User: The target is the HD domain of ribonuclease Y from Fervidobacterium nodosum: VLAHSVEVAQIAGLLAAELGLNVDKAKRGGLLHDIGKAIDHEVEGSHTDIGAEMLKRYGESDEIINMVMAHHGQEEPITPEAAIVAAADAISAA

The starting design is an 88-residue minibinder: MTELQRIAIRLVIFAARALRKLERELDSGESKSEEEIEKQIDEVREAAYARVEETMKDKPDEDLKPARKAIDAILKNYQAWMKRRIRQ

Modelled complex:
């Protein structure tokens, strides 16, 4: 989970930089997008839902939380950086 | 980072630059319907897929899938975001 998340953050940052979008936001969204997988304790439910709830508890912004929910289609994206994270995730999986 | 990942990044950037241009049209106050956004996104998809075929013409078809998936991901999310903007 960590190595994948770091790679997604790196790719998202590269994409955001090239496109004139918010690099820090894209990197953070990429780094945190799968956090629910790291903390899943056999609770039934989407890993994205678990991750989003934890980020909310730790005071993460609505935009970053939205990136977590949007990258698997559970919410509509509210930033273009959410689209960047989704693409970076697909590239990392390649 | 693999060579296929580097190629996919370049191809995604190609698609994303077209999307940023469409976004700037909305920023300038240009009126667009959801149908118009869908049509424009479809045009970007076709251009991006053509670029994938050209760039990776010497690669087996399996190697093209990651770039296509990444392009699909950015187009789907950008479309939803642009539609959300016009509804608000």
């Amino acid at each position: 989970v960590l190595a994948h998340s770091v790679e997604v953050a790196q790719i998202a940052g590269l994409l955001a930089a090239e496109l004139g979008l918010n690099v820090d936001k894209a990197k953070r969204g990429g780094l945190l997008h799968d956090i629910g997988k790291a903390i899943d304790h056999e609770v039934e439910g989407s890993h994205t839902d678990i991750g989003a709830e934890m980020l909310k508890r730790y005071g993460e912004s609505d935009e970053i939380i939205n990136m977590v929910m949007a990258h698997h289609g559970q919410e509509e994206p509210i930033t273009p950086e959410a689209a960047i994270v989704a693409a970076a995730d697909a590239i990392s999986a390649a | 980072m693999t060579e296929l990942q580097r190629i996919a990044i370049r191809l995604v950037i190609f698609a994303a630059r077209a999307l940023r241009k469409l976004e700037r049209e909305l920023d300038s106050g240009e009126s667009k319907s959801e149908e118009e956004i869908e049509k424009q996104i479809d045009e970007v998809r076709e251009a991006a897929y053509a670029r994938v075929e050209e760039t990776m013409k010497d690669k087996p078809d399996e190697d093209l899938k990651p770039a296509r998936k990444a392009i699909d991901a950015i187009l789907k999310n950008y479309q939803a975001w642009m539609k959300r903007r016009i509804r608000q």

Where do they meet?

Model: The binder's helix 1 lies against the target's hydrophobic I11, L15, L19 and I91, with the acidic E18 alongside. Helix 3 covers the target's A83, A86 and A87 and its loop from E76 to P80. All structures and binding outcomes here are computed, not measured.

User: The first candidate changes the binder's V to A at position 12 and Y to R at position 78. Is that positive, negative or null for affinity?

Model: Negative, by prediction. Binder V12 rests on target L15 and I91, which alanine hardly reaches. Binder R78 keeps the tyrosine's contact with target P80 and adds A83. Lost hydrophobic packing or a charge beside nonpolar residues could each be responsible. The starting design stays.

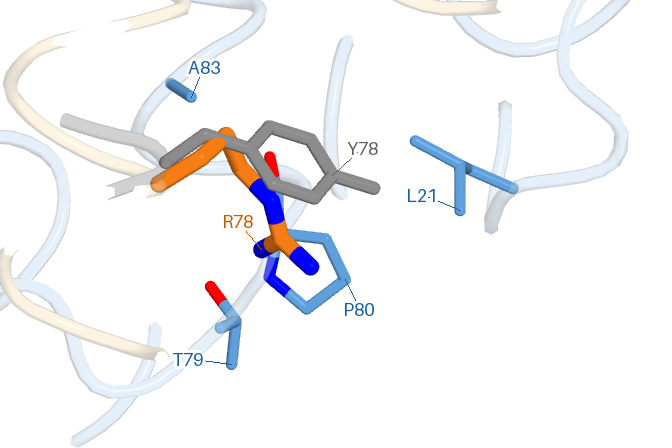
Y to R at position 78, old side chain gray and new orange, with target L21, T79, P80 and A83 in blue. Only one of the repeated predictions is pictured each time, with dashes for its possible hydrogen bonds; only those that persist from model to model count as bonds in the text.

User: What follows from I to V at position 13 with Y to H at position 78?

Model: Decline, as modelled. Valine, one carbon smaller, keeps target E18 but loses L15, while histidine still meets target P80. The salt bridge from binder R87 to target E76 also disappears. Thinner hydrophobic cover may explain it, though neither replacement is isolated. Both are dropped.

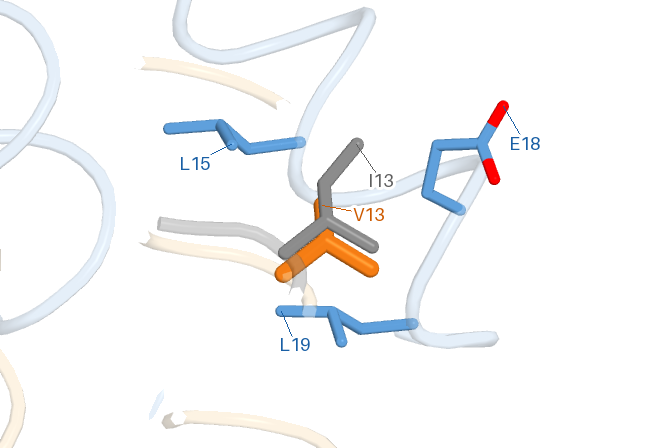
I to V at position 13, beside target L15, E18 and L19.

User: Does I to M at position 9 make a poorer binder than the best design so far?

Model: No, it is predicted to be equivalent. The flexible methionine keeps target I91 and exchanges I11 for L14 and L15. This looks like an even trade of hydrophobic contacts, and isoleucine stays.

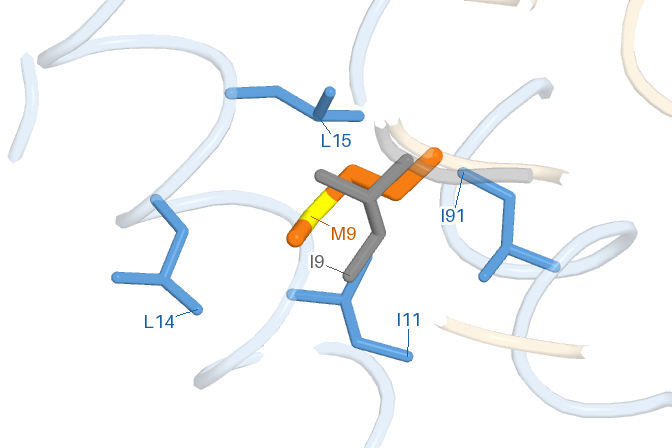
I to M at position 9, with target I11, L14, L15 and I91.

User: How would you rate Q to K at position 5 for affinity?

Model: Null is the prediction. Glutamine hydrogen-bonds to the backbone of target I91 and S92. Lysine keeps the S92 bond and forms a salt bridge with target E7, perhaps compensating for the bond it loses. It is not adopted.

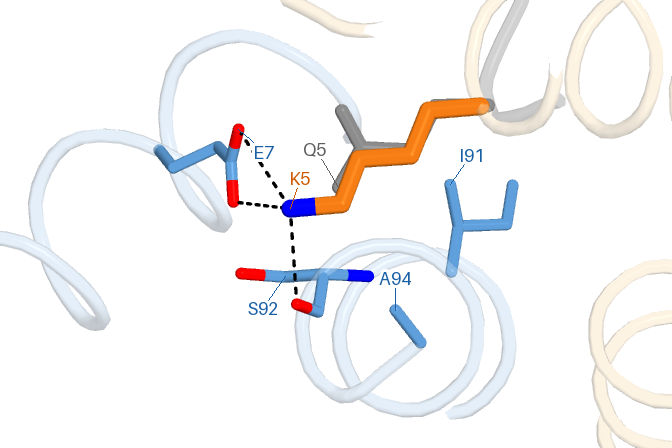
Q to K at position 5, near target E7, I91, S92 and A94.

User: Sum up Q to I at position 5 with R to F at position 17.

Model: A predicted decline. Isoleucine still touches target I91, but its side chain cannot hydrogen-bond. Phenylalanine gives up arginine's salt bridge with target E18 and leans on L19. Either polar loss could matter, and neither replacement is kept.

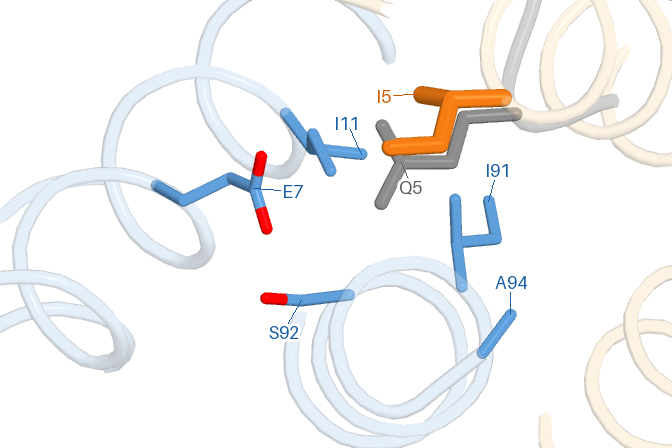
Q to I at position 5, with target E7, I11, I91 and S92.

User: Is the candidate with W to F at position 81 a poorer binder?

Model: No, it is predicted to bind better. Tryptophan spans target P77, I78, T79 and P80, and phenylalanine keeps the last three. The smaller ring may sit more comfortably on this loop, but no new contact explains the gain. This becomes the best design so far.

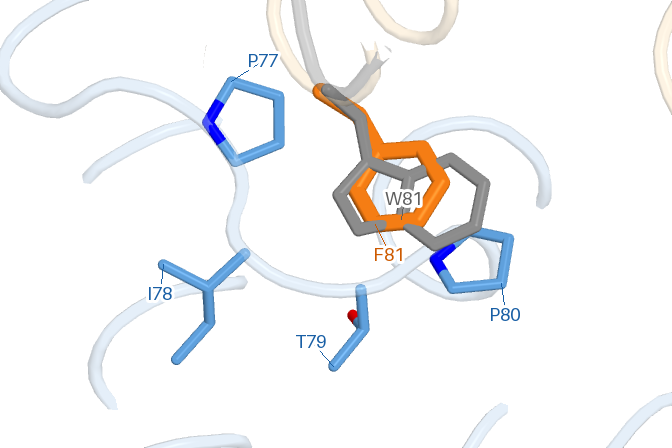
W to F at position 81, against target P77, I78, T79 and P80.

User: Rate E to P at position 23 together with P to R at position 66.

Model: Negative, the predictions say. Binder position 23 loses its faint touch on target P80, and arginine meets target A94 as proline did. Packing on target L21, P80 and A87 is lost elsewhere. Proline lacks a backbone amide hydrogen and may disturb helix 1, though the pair leaves that unproven. Both are discarded.

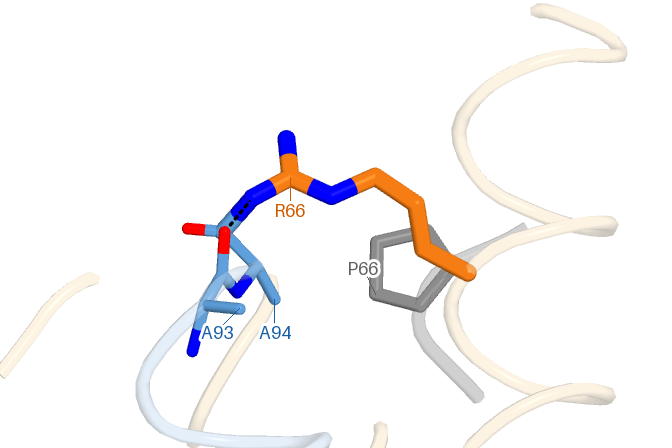
P to R at position 66, beside target A93 and A94.

User: Give me a verdict on F to W at position 81 with R to G at position 87.

Model: Decline, as computed. Tryptophan regains target P77 and hydrogen-bonds to the I78 backbone, while glycine loses the salt bridge to target E76. This fits the earlier preference for phenylalanine, so the salt bridge's own value is unclear. The binder keeps F81 and R87.

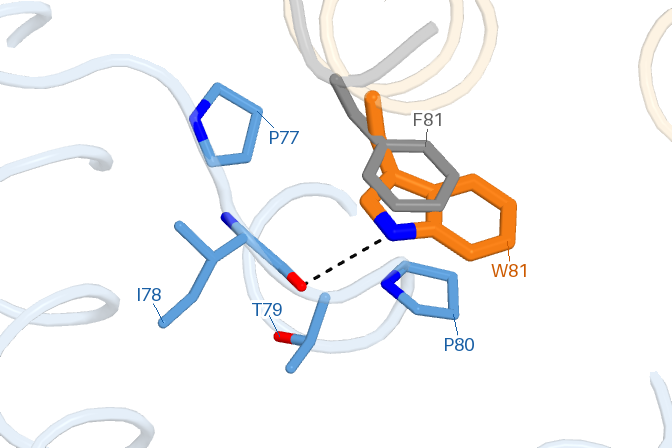
F to W at position 81, along target P77 through P80.

User: Does Q to F at position 5 weaken binding?

Model: Yes, weaker binding is expected. The ring touches target E7, I11, I91 and S92 but cannot make glutamine's hydrogen bonds to the backbone. Since lysine is tolerated and the isoleucine candidate falls back, this position seems to need a hydrogen-bond donor. Glutamine remains.

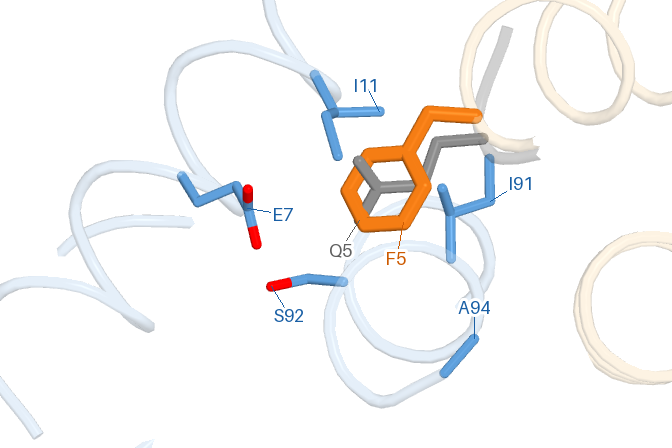
Q to F at position 5, among target E7, I11, I91 and S92.

User: Positive, negative or null for A to S at position 8 with V to F at position 12?

Model: Strongly negative, by prediction. Serine contacts target I91, which alanine only grazes, and phenylalanine reaches beyond target L15 to I84 and A87. Meanwhile binder Q5 and R20 lose their hydrogen bonds to target I91 and L19, respectively. The ring may wedge the helices apart, and serine brings a hydroxyl to a nonpolar surface. Neither is retained.

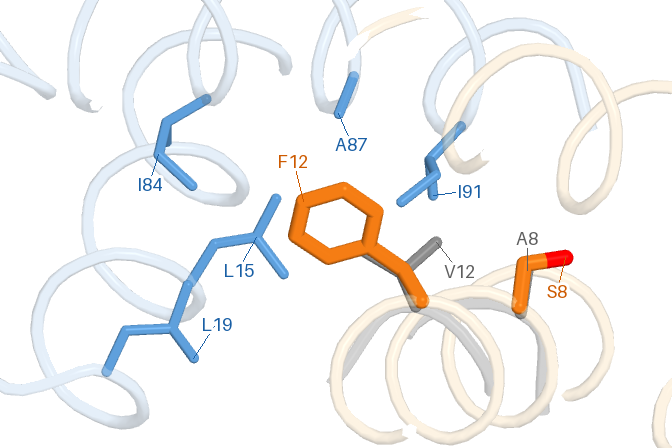
V to F at position 12 and A to S at position 8, with target L15, L19, I84, A87 and I91.

User: Briefly, what comes of R to K at position 20 with N to I at position 77?

Model: A modelled decline. Lysine preserves the hydrogen bond to the target's L19 backbone but shifts its packing from L21 to L19. Isoleucine adds target P77 and A82 to asparagine's contact with A83. These contacts offer no clear explanation, and the pair is set aside.

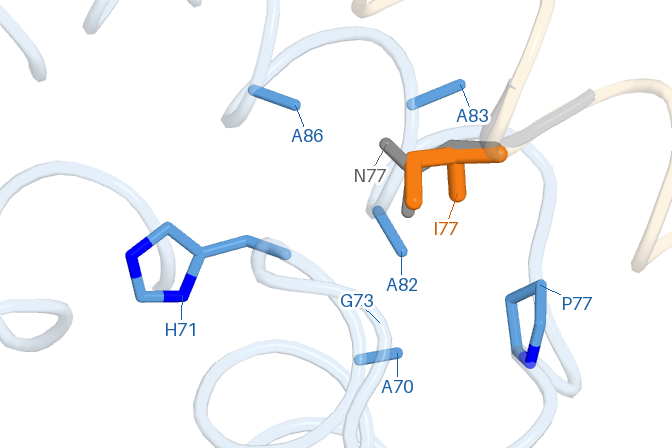
N to I at position 77, near target A70, P77, A82 and A83.

User: Is binding poorer with R to I at position 20 and F to Y at position 81?

Model: No, it is computed to be about equal. Isoleucine rests on target L19, giving up the backbone hydrogen bond and the L21 contact. Tyrosine keeps phenylalanine's loop contacts and adds target P77. The effects could be small or could cancel, and the best design so far stands.

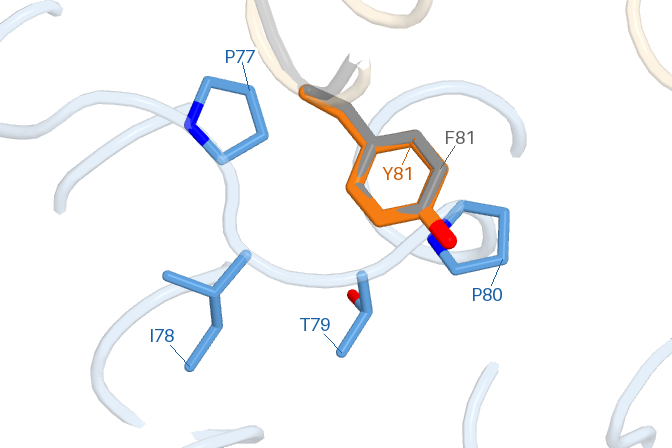
F to Y at position 81, beside target P77 through P80.

User: What is your rating for A to M at position 8 with A to G at position 16?

Model: Positive, as predicted. Methionine lies against target I91 and A94, where alanine only brushes I91. Glycine largely withdraws from target L19, while binder R20 and R84 gain hydrogen bonds to the backbone of target G20 and E76, respectively. Methionine may fill spare room and glycine may allow a closer approach, but the credit cannot be divided. Both carry forward.

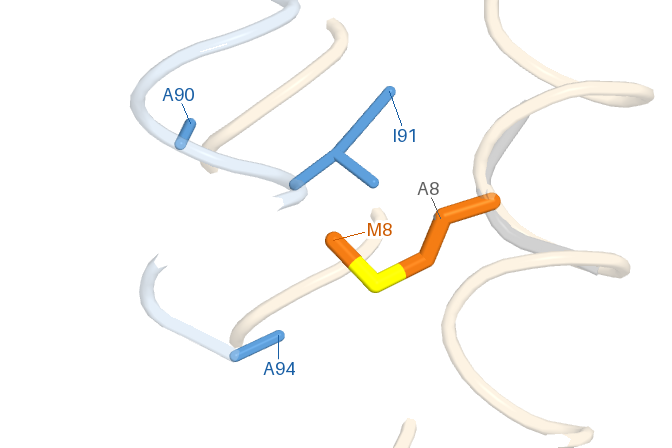
A to M at position 8, with target A90, I91 and A94.

User: What is the effect of R to I at position 20 with M to L at position 82?

Model: None, as modelled. Isoleucine keeps target L21 but loses the hydrogen bonds to L19 and G20, suggesting that they are dispensable. Binder position 82 has no lasting target contact with either side chain. The design stays as it is.

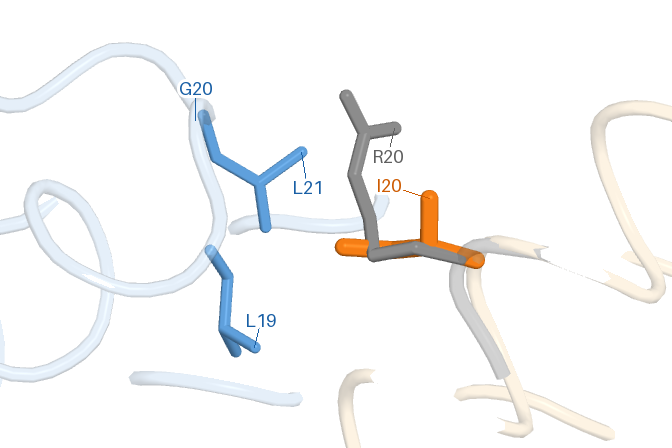
R to I at position 20, next to target L19, G20 and L21.

User: Do R to T at position 20 and N to W at position 77 give a poorer binder?

Model: Yes, a poorer one is predicted. Threonine loses arginine's hydrogen bonds and scarcely reaches target L19. Tryptophan spreads from target A83 onto A70, P77 and A86. Because losing that arginine can be tolerated, crowding by tryptophan is a plausible cause, though unproven. Both are dropped.

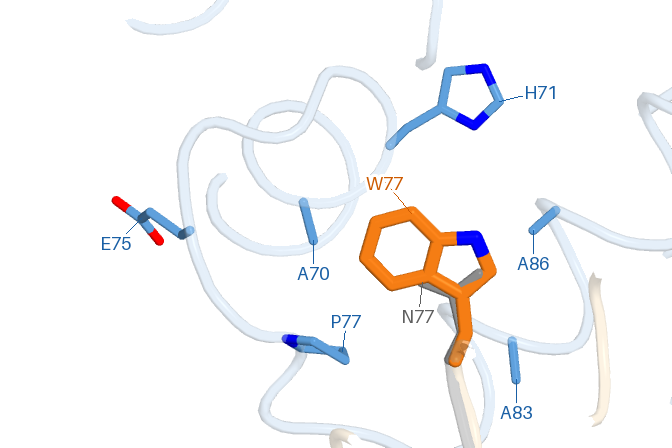
N to W at position 77, among target A70, P77, A83 and A86.

User: Rate N to Q at position 77 with R to Y at position 84.

Model: Positive for predicted affinity. Glutamine, one methylene longer than asparagine, keeps target A83 and hydrogen-bonds to the backbone of target A70. Tyrosine retains the packing on target I78 but loses arginine's bond to the E76 backbone. The amide's reach, the ring's fit or both may help, and both join the best design so far.

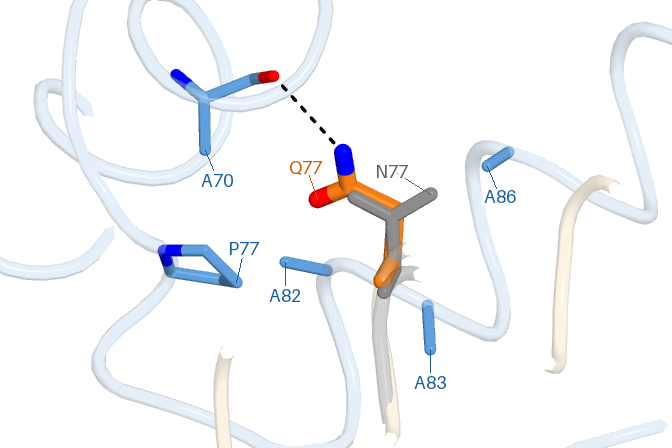
N to Q at position 77, with target A70, P77, A82 and A83.

User: A verdict on the consequence of R to A at position 17?

Model: None is predicted. The salt bridge with target E18 disappears, and alanine only skims L19. The bridge seems to add little, perhaps because water competes for those charges. Alanine is not adopted.

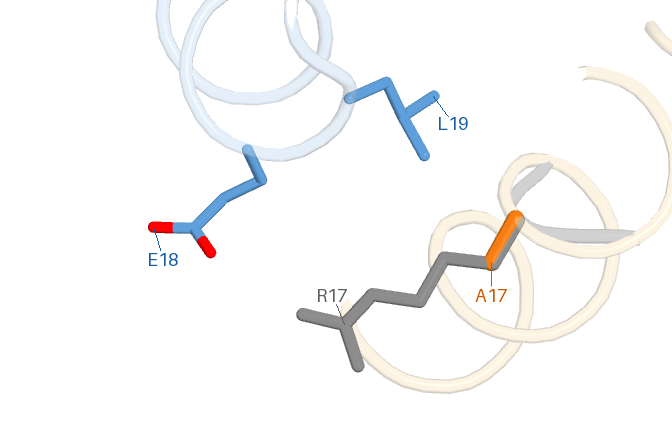
R to A at position 17, beside target E18 and L19.

User: Which design is best overall?

Model: The one that adds M8, G16, Q77, F81 and Y84 to the starting binder. It is predicted to bind far better than the start, with a confidently modelled interface.

Its sequence is: MTELQRIMIRLVIFAGRALRKLERELDSGESKSEEEIEKQIDEVREAAYARVEETMKDKPDEDLKPARKAIDAILKQYQAFMKYRIRQ

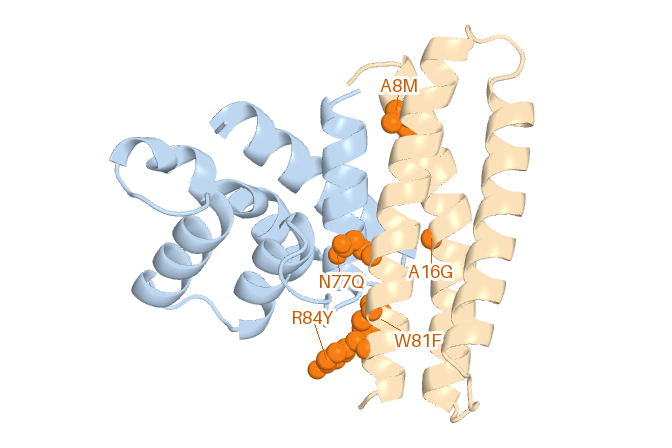
The final complex, target pale blue and binder pale orange, with side chains that differ from the start as orange spheres.

User: What does this target want from a binder?

Model: On helix 1, the predictions favor nonaromatic hydrophobic side chains at positions 8, 9, 12 and 13, covering target I11, L15 and I91. Methionine at 8 is favored together with glycine at 16, and valine seems the suitable size at 12. Position 5 appears to need a donor, glutamine or lysine, for the target backbone at I91 or S92.

On helix 3, they favor phenylalanine over tryptophan at 81 against the target's loop, and glutamine at 77, reaching target A70, paired with tyrosine at 84 on target I78. Binder Y78 stays on target P80. Back on helix 1, the polar contacts of binder R17 and R20 look optional.

The predictions argue against a nonpolar residue at 5. From paired replacements only, they also caution against isoleucine or tryptophan at 77, arginine or histidine at 78, proline within helix 1 and, above all, phenylalanine at 12 with serine at 8. Touching more of the target does not by itself improve predicted binding.